# Mutating a minibinder against an archaeal Archease domain-containing protein

Target sequence: MSRSRDEGHQLLDHVTDALIEAWGPTLERALAQAGLGLFETIADLNNVIPSEARKIRVSGHDELELVYNWLEELLLSFEIKRMIFSEFDIEKITNIDSSELLKATAHGEHYDPDRHHGRVEVKGVTYHEMSVVRRAGRVTVRFLLDL

Starting binder sequence: GQVLTFRPVDPDDRADKERAQAALEALLAAVEDPEDRARVQEVLDFVEDELASGDLWFTFEYTITN

In silico complex, binder last:
Amino acid sequence: MSRSRDEGHQLLDHVTDALIEAWGPTLERALAQAGLGLFETIADLNNVIPSEARKIRVSGHDELELVYNWLEELLLSFEIKRMIFSEFDIEKITNIDSSELLKATAHGEHYDPDRHHGRVEVKGVTYHEMSVVRRAGRVTVRFLLDL
Amino acid sequence: GQVLTFRPVDPDDRADKERAQAALEALLAAVEDPEDRARVQEVLDFVEDELASGDLWFTFEYTITN
């Protein structure tokens, strides 16, 4: 369903972990889809109301570190603050003195496992199989979640 | 040689960012290497732009090592 547009995400088959691919016309749009892919692994996002906003900021010394820190910050928001997000507005990523800076507003609500129908536990984000590929006007982010 | 390194960090409040701006201005006055001056200017411009817009997303710490 989300693949009928110029951006989306999907779970690829994997034996013991979740391999996710997320794409869009820009890195910002691909990372928004990556965040949705992370939370779809955890719960049913159809029931997550985007009623509360949270500012999220991360940085990295390169794109892979930025992707990792983005996903880790989202996972930590879930684990520590018990927030689950169904919508992301990521501002244009800027490079200042070799640091990639990401500013986002995430929209969601406090996690309620009864309403959100929890699926699996995500233990962590890994660098394994992580990539950022640009091809034919598309940016694709791939990452592996440790379940 | 001396190596100037910047690290993006979360400012505690506006006053914290204003202190960072002042430190960067002092650094710019002290640094002579043209490449390092351009780097300091880029970071200072970013901090000033955020202060002007009222944003508290990032500031920078710096270190100088041999």

All structures and effects described here were computed, and none was confirmed by experiment.

## Design 1: E50V

The binder mutation E50V was predicted to weaken binding greatly. E50, in the second helix, had formed a salt bridge with target K103, which valine cannot do. The variant could not be placed reliably on the target, suggesting that this charge pair helped anchor the binder.

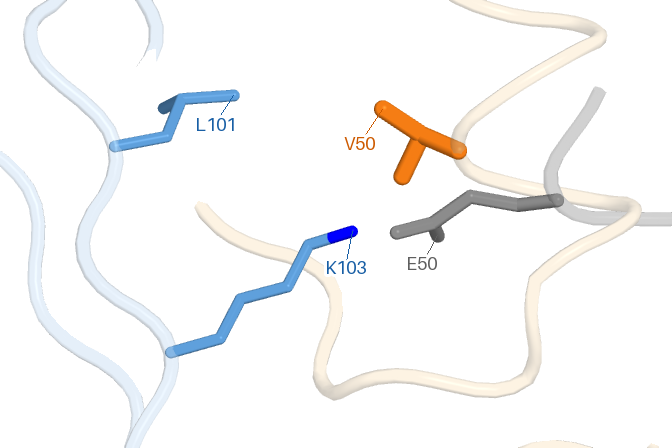
E50V overlaid on the earlier pose near target L101 and K103, with the old side chain gray, the new one orange and target residues blue. Dashes in these pictures mark polar contacts in a single prediction; the text goes by what most predictions agree on, which may be fewer bonds.

## Design 2: D10E

With D10E, the modelled interaction got stronger. Both acids, on the binder's first strand, packed against target R57 and formed a salt bridge with it. Glutamate's extra methylene may have allowed a more comfortable reach. This became the best design so far, and D10E was carried forward.

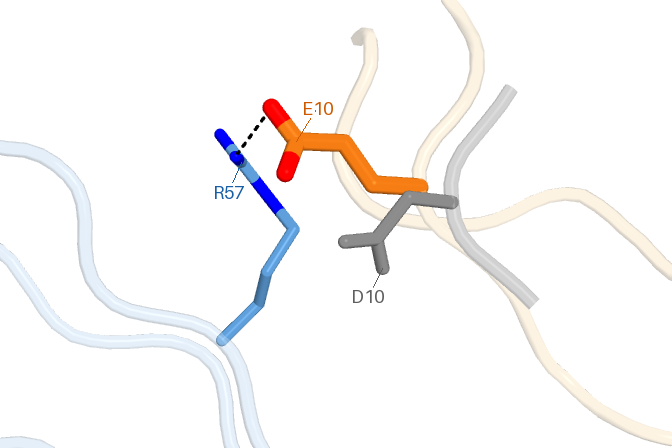
D10E beside target R57.

## Design 3: P8Q, R39N, F58W and F60V

Together, P8Q, R39N, F58W and F60V were predicted to be very damaging, leaving no dependable pose. Binder P8 had rested on target S59, S99 and L101, while R39 had paired with target D97. On the binder's second strand, F58 had covered target R57, V58 and L101 to K103, and F60 had met I96. Lost charge and altered packing could both have contributed.

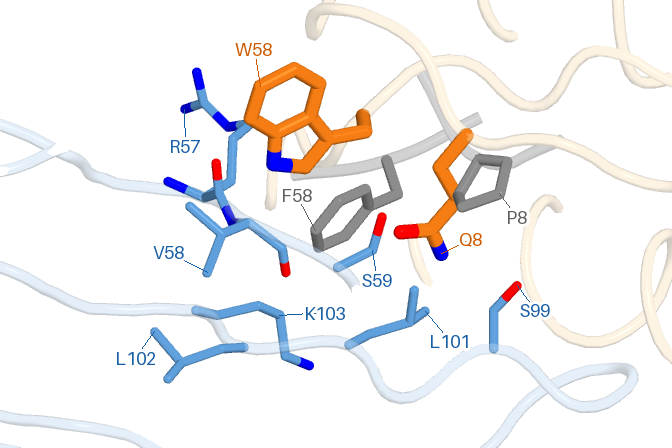
F58W and P8Q overlaid on the earlier pose, with target R57 to S59, S99 and L101 to K103.

## Design 4: L56K

The predicted effect of L56K was strongly negative. Either side chain at this binder loop position only grazed target R57, and binder F60 gained a contact with target L101. The contacts did not explain the decline.

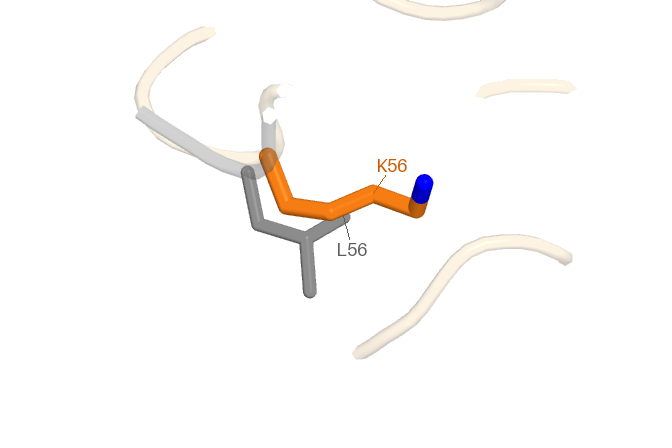
L56K, with no target residue near enough to be drawn.

## Design 5: F6L

F6L made the modelled interaction much weaker. Leucine still lay against target D97, as phenylalanine had from the binder's first strand. The smaller side chain may have filled the space less well in this setting, although no contact was lost.

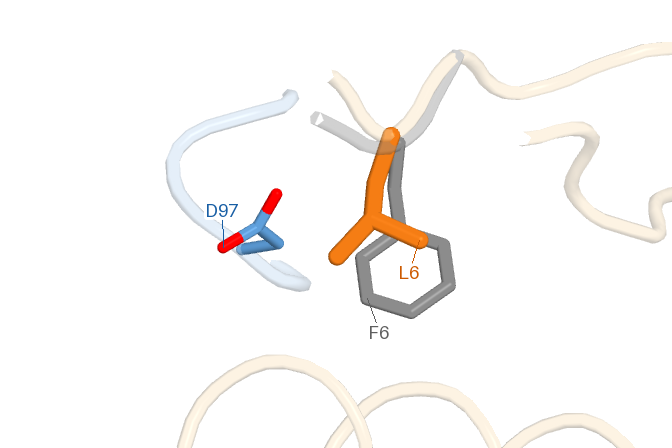
F6L next to target D97.

## Design 6: E10L, R39Q, E42A and F46Q

Combining E10L, R39Q, E42A and F46Q was predicted to be very harmful, and the binder's position became uncertain. The first two removed the charges that had paired with target R57 and D97. In the binder's second helix, E42 had touched target I96 and hydrogen-bonded to the D97 backbone, while F46 had covered the hydrophobic I96 and L101. No single loss could be blamed.

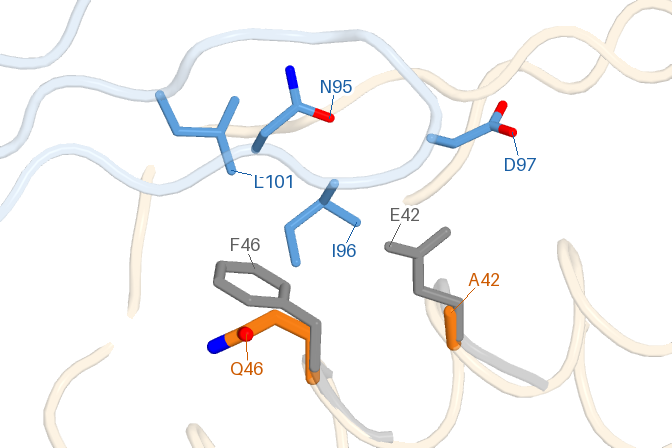
E42A and F46Q overlaid on the earlier pose, with target N95, I96, D97 and L101.

## Design 7: E42R

E42R was predicted to be tolerated, with essentially no change. Arginine gave up the hydrogen bond to the target D97 backbone and only brushed I96, but it also removed a negative charge close to D97. Those effects may have cancelled. The best design so far kept E42.

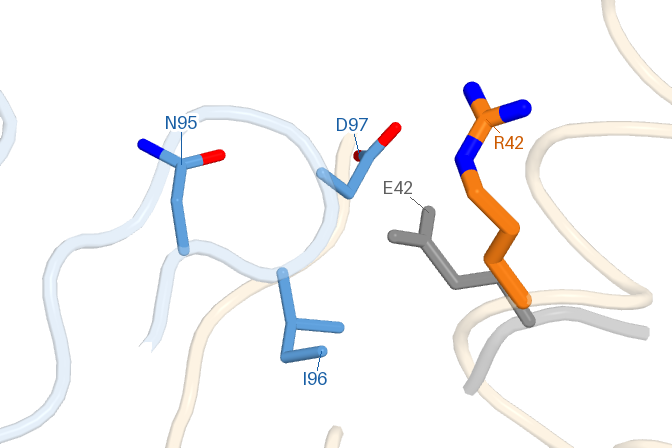
E42R near target N95, I96 and D97.

## Design 8: F6R

F6R was predicted to weaken binding sharply. Although arginine could in principle pair with target D97, where phenylalanine had packed, no convincing complex emerged. The position may need a hydrophobic side chain more than a complementary charge.

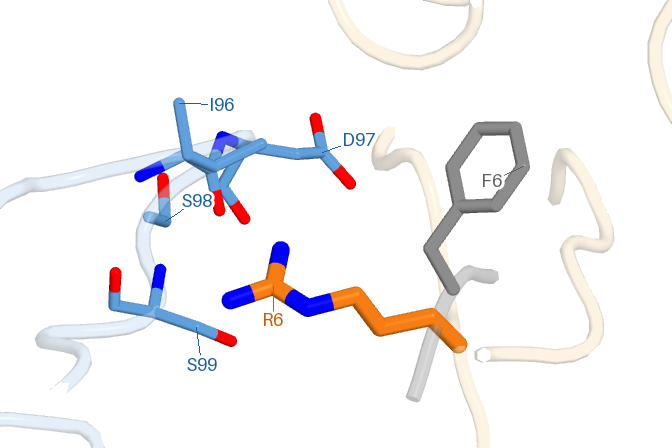
F6R overlaid on the earlier pose, with target I96 to S99.

## Design 9: E10Y, E42H, L56K and F58D

The modelled interaction got far weaker with E10Y, E42H, L56K and F58D, and no trustworthy pose remained. Tyrosine could not keep the salt bridge to target R57, histidine replaced the partner of the target D97 backbone, and aspartate put a charge where a ring had covered target V58 and L101. L56K had already been unfavorable alone.

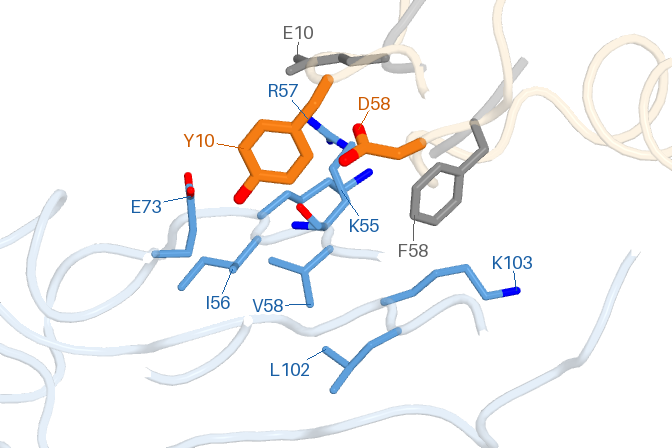
F58D and E10Y overlaid on the earlier pose, with target K55 to V58, E73, L102 and K103.

## Design 10: F58W

On its own, F58W had a large negative predicted effect. Tryptophan kept target R57, V58 and L101 and reached S59, but lost L102 and K103. Binder W57 also left target A104, while binder F60 gained L101. The larger ring apparently shifted the fit against the target's strands.

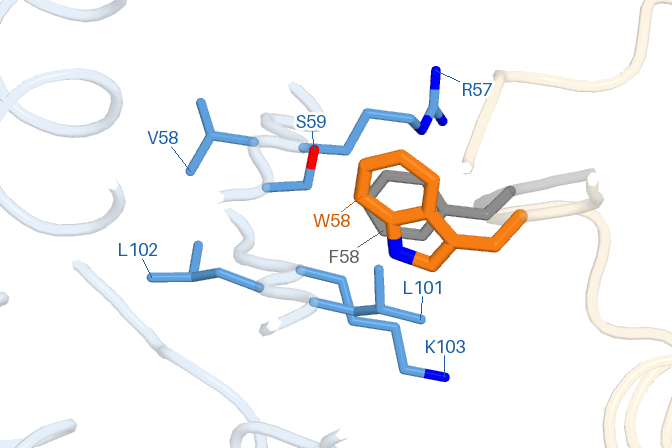
F58W among target R57 to S59 and L101 to K103.

## Design 11: F46W

F46W was predicted to be highly damaging. Tryptophan packed on target I96 and L101 just as phenylalanine had, so the contacts offered no clear cause. Its bulk may have fitted poorly between the binder's helix and the target.

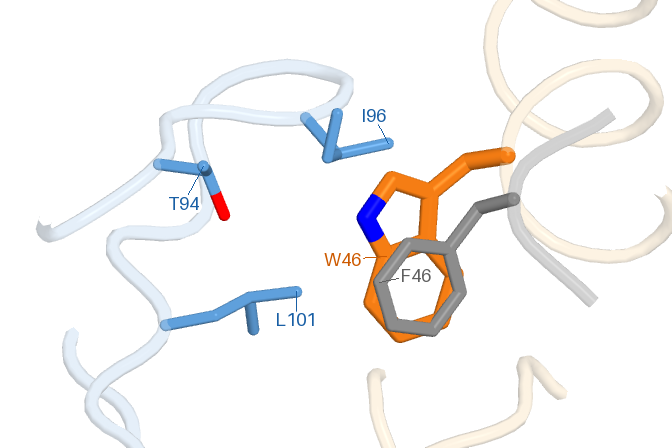
F46W near target T94, I96 and L101.

## Design 12: F6L, P11S, K17F and F60W

The combination of F6L, P11S, K17F and F60W was predicted to strengthen binding. Binder L6 and W60 kept their predecessors' contacts with target D97 and I96, respectively. S11, in a loop, lightly touched target R57, which proline had not steadily done. Position 17, in the first helix, had no consistent target contact before or after.

Elsewhere, binder D55 gained a salt bridge with target K55 while approaching the like-charged E91, and binder E10 lost its salt bridge with target R57. No mutation could be credited individually, but F6L, unfavorable alone, evidently depended on its context. All four were carried forward in the new best design so far.

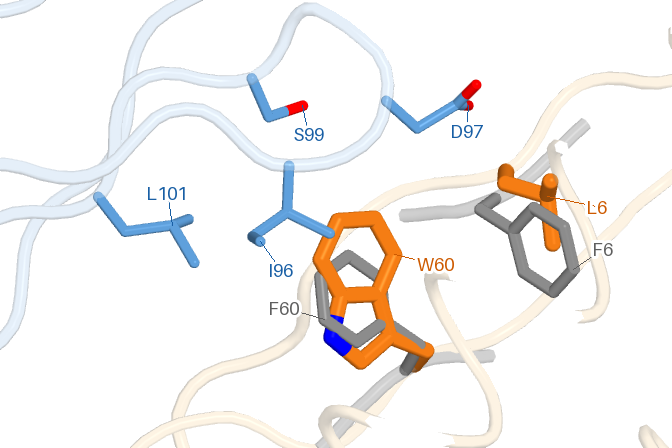
F60W and F6L with target I96, D97, S99 and L101.

## Design 13: P8E, S11T, R39N and F58L

P8E, S11T, R39N and F58L weakened the modelled interaction severely, leaving the pose in doubt. Glutamate brought a charge to where proline had packed on target S99 and L101, asparagine forfeited the salt bridge to target D97, and leucine replaced a broadly contacting ring. Binder S11 had only skimmed target R57. Their separate effects were unresolved.

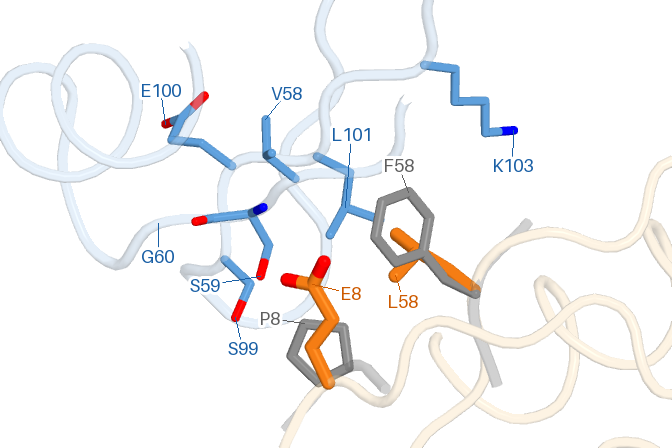
F58L and P8E overlaid on the earlier pose, with target V58 to G60, S99 to L101 and K103.

## Design 14: E10R, D12E, L56F and F58N

The predicted effect of E10R, D12E, L56F and F58N was very negative, with no credible placement. All four positions had been beside target R57: E10 and F58 packed on it, D12 grazed it, and L56 made a backbone hydrogen bond to it. Repulsion between arginines and the loss of the F58 ring were plausible contributors.

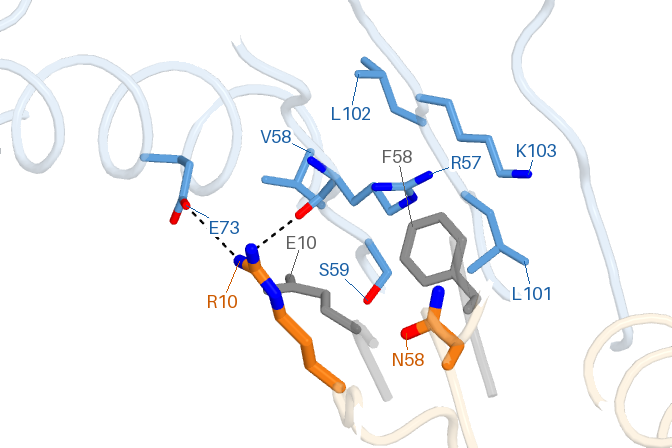
F58N and E10R with target R57 to S59, E73 and L101 to K103.

## Design 15: E10V

E10V was predicted to be harmful, though less so than the earlier setbacks. Valine still packed on target R57, but binder L56 and W57 lost their backbone hydrogen bonds to it. Even without a salt bridge, glutamate may have helped keep this region aligned.

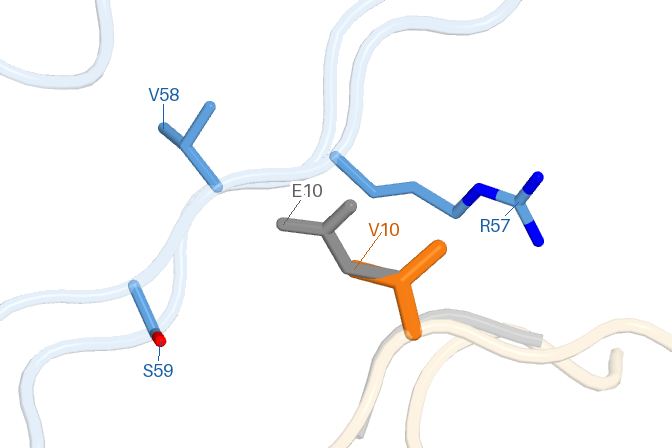
E10V beside target R57, V58 and S59.

## Design 16: P8D, D12W, R39N and F58D

P8D, D12W, R39N and F58D were together predicted to weaken binding drastically, and the binder found no reliable position. Aspartates replaced two nonpolar residues that had packed on target L101, R39N removed the charge pairing with target D97, and tryptophan added bulk near target R57. Any of these could have mattered.

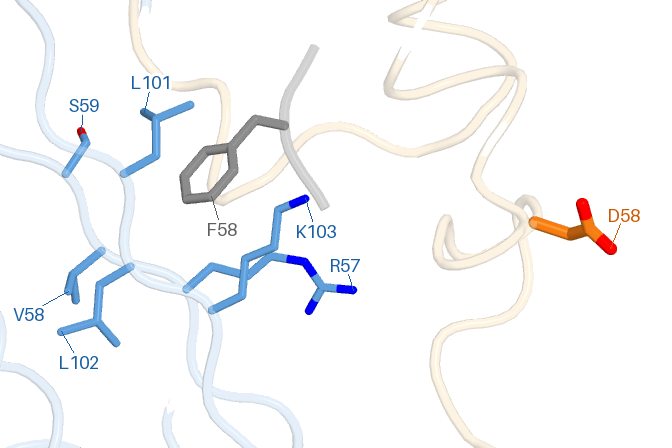
F58D overlaid on the earlier pose, with target R57 to S59 and L101 to K103.

## The overall best design

Design 12 was the overall best, carrying F6L, D10E, P11S, K17F and F60W. Its interface was modelled with confidence, and its predicted binding was much stronger than that of the starting design.

Final binder sequence: GQVLTLRPVESDDRADFERAQAALEALLAAVEDPEDRARVQEVLDFVEDELASGDLWFTWEYTITN

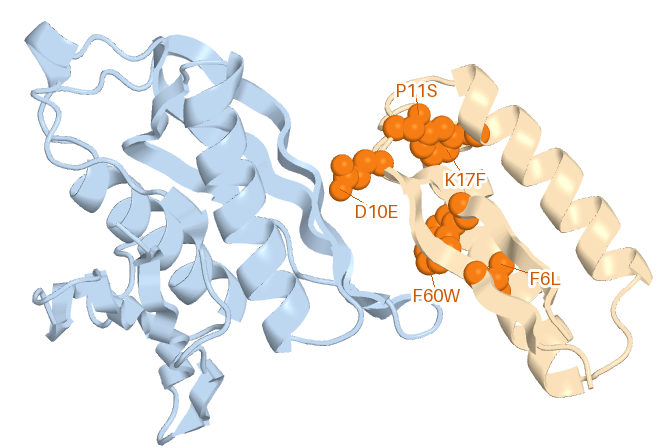
The final complex, with the target pale blue, the binder pale orange and side chains that differ from the start as orange spheres.

## What this target wants from a binder

The predictions favored hydrophobic cover for the target's strands, with closely fitted side chains. Phenylalanine suited binder position 46, over target I96 and L101, and position 58, across target R57, V58 and L101 to K103. Tryptophan was unfavorable at both, and every design that replaced F58 fared much worse. Binder P8, W57 and an aromatic residue at 60 completed the packing, though their individual roles were not isolated.

Around this patch, the predictions favored complementary charges: binder E50 opposite target K103, and glutamate at 10, rather than aspartate or valine, beside target R57. The best design also paired binder R39 with target D97 and binder D55 with target K55, and kept backbone hydrogen bonds from binder L56 and W57 to target R57. Binder position 42 accepted either charge tried. The predictions argued against arginine at binder position 6 and lysine at 56, and supported leucine at 6 only alongside its accompanying mutations.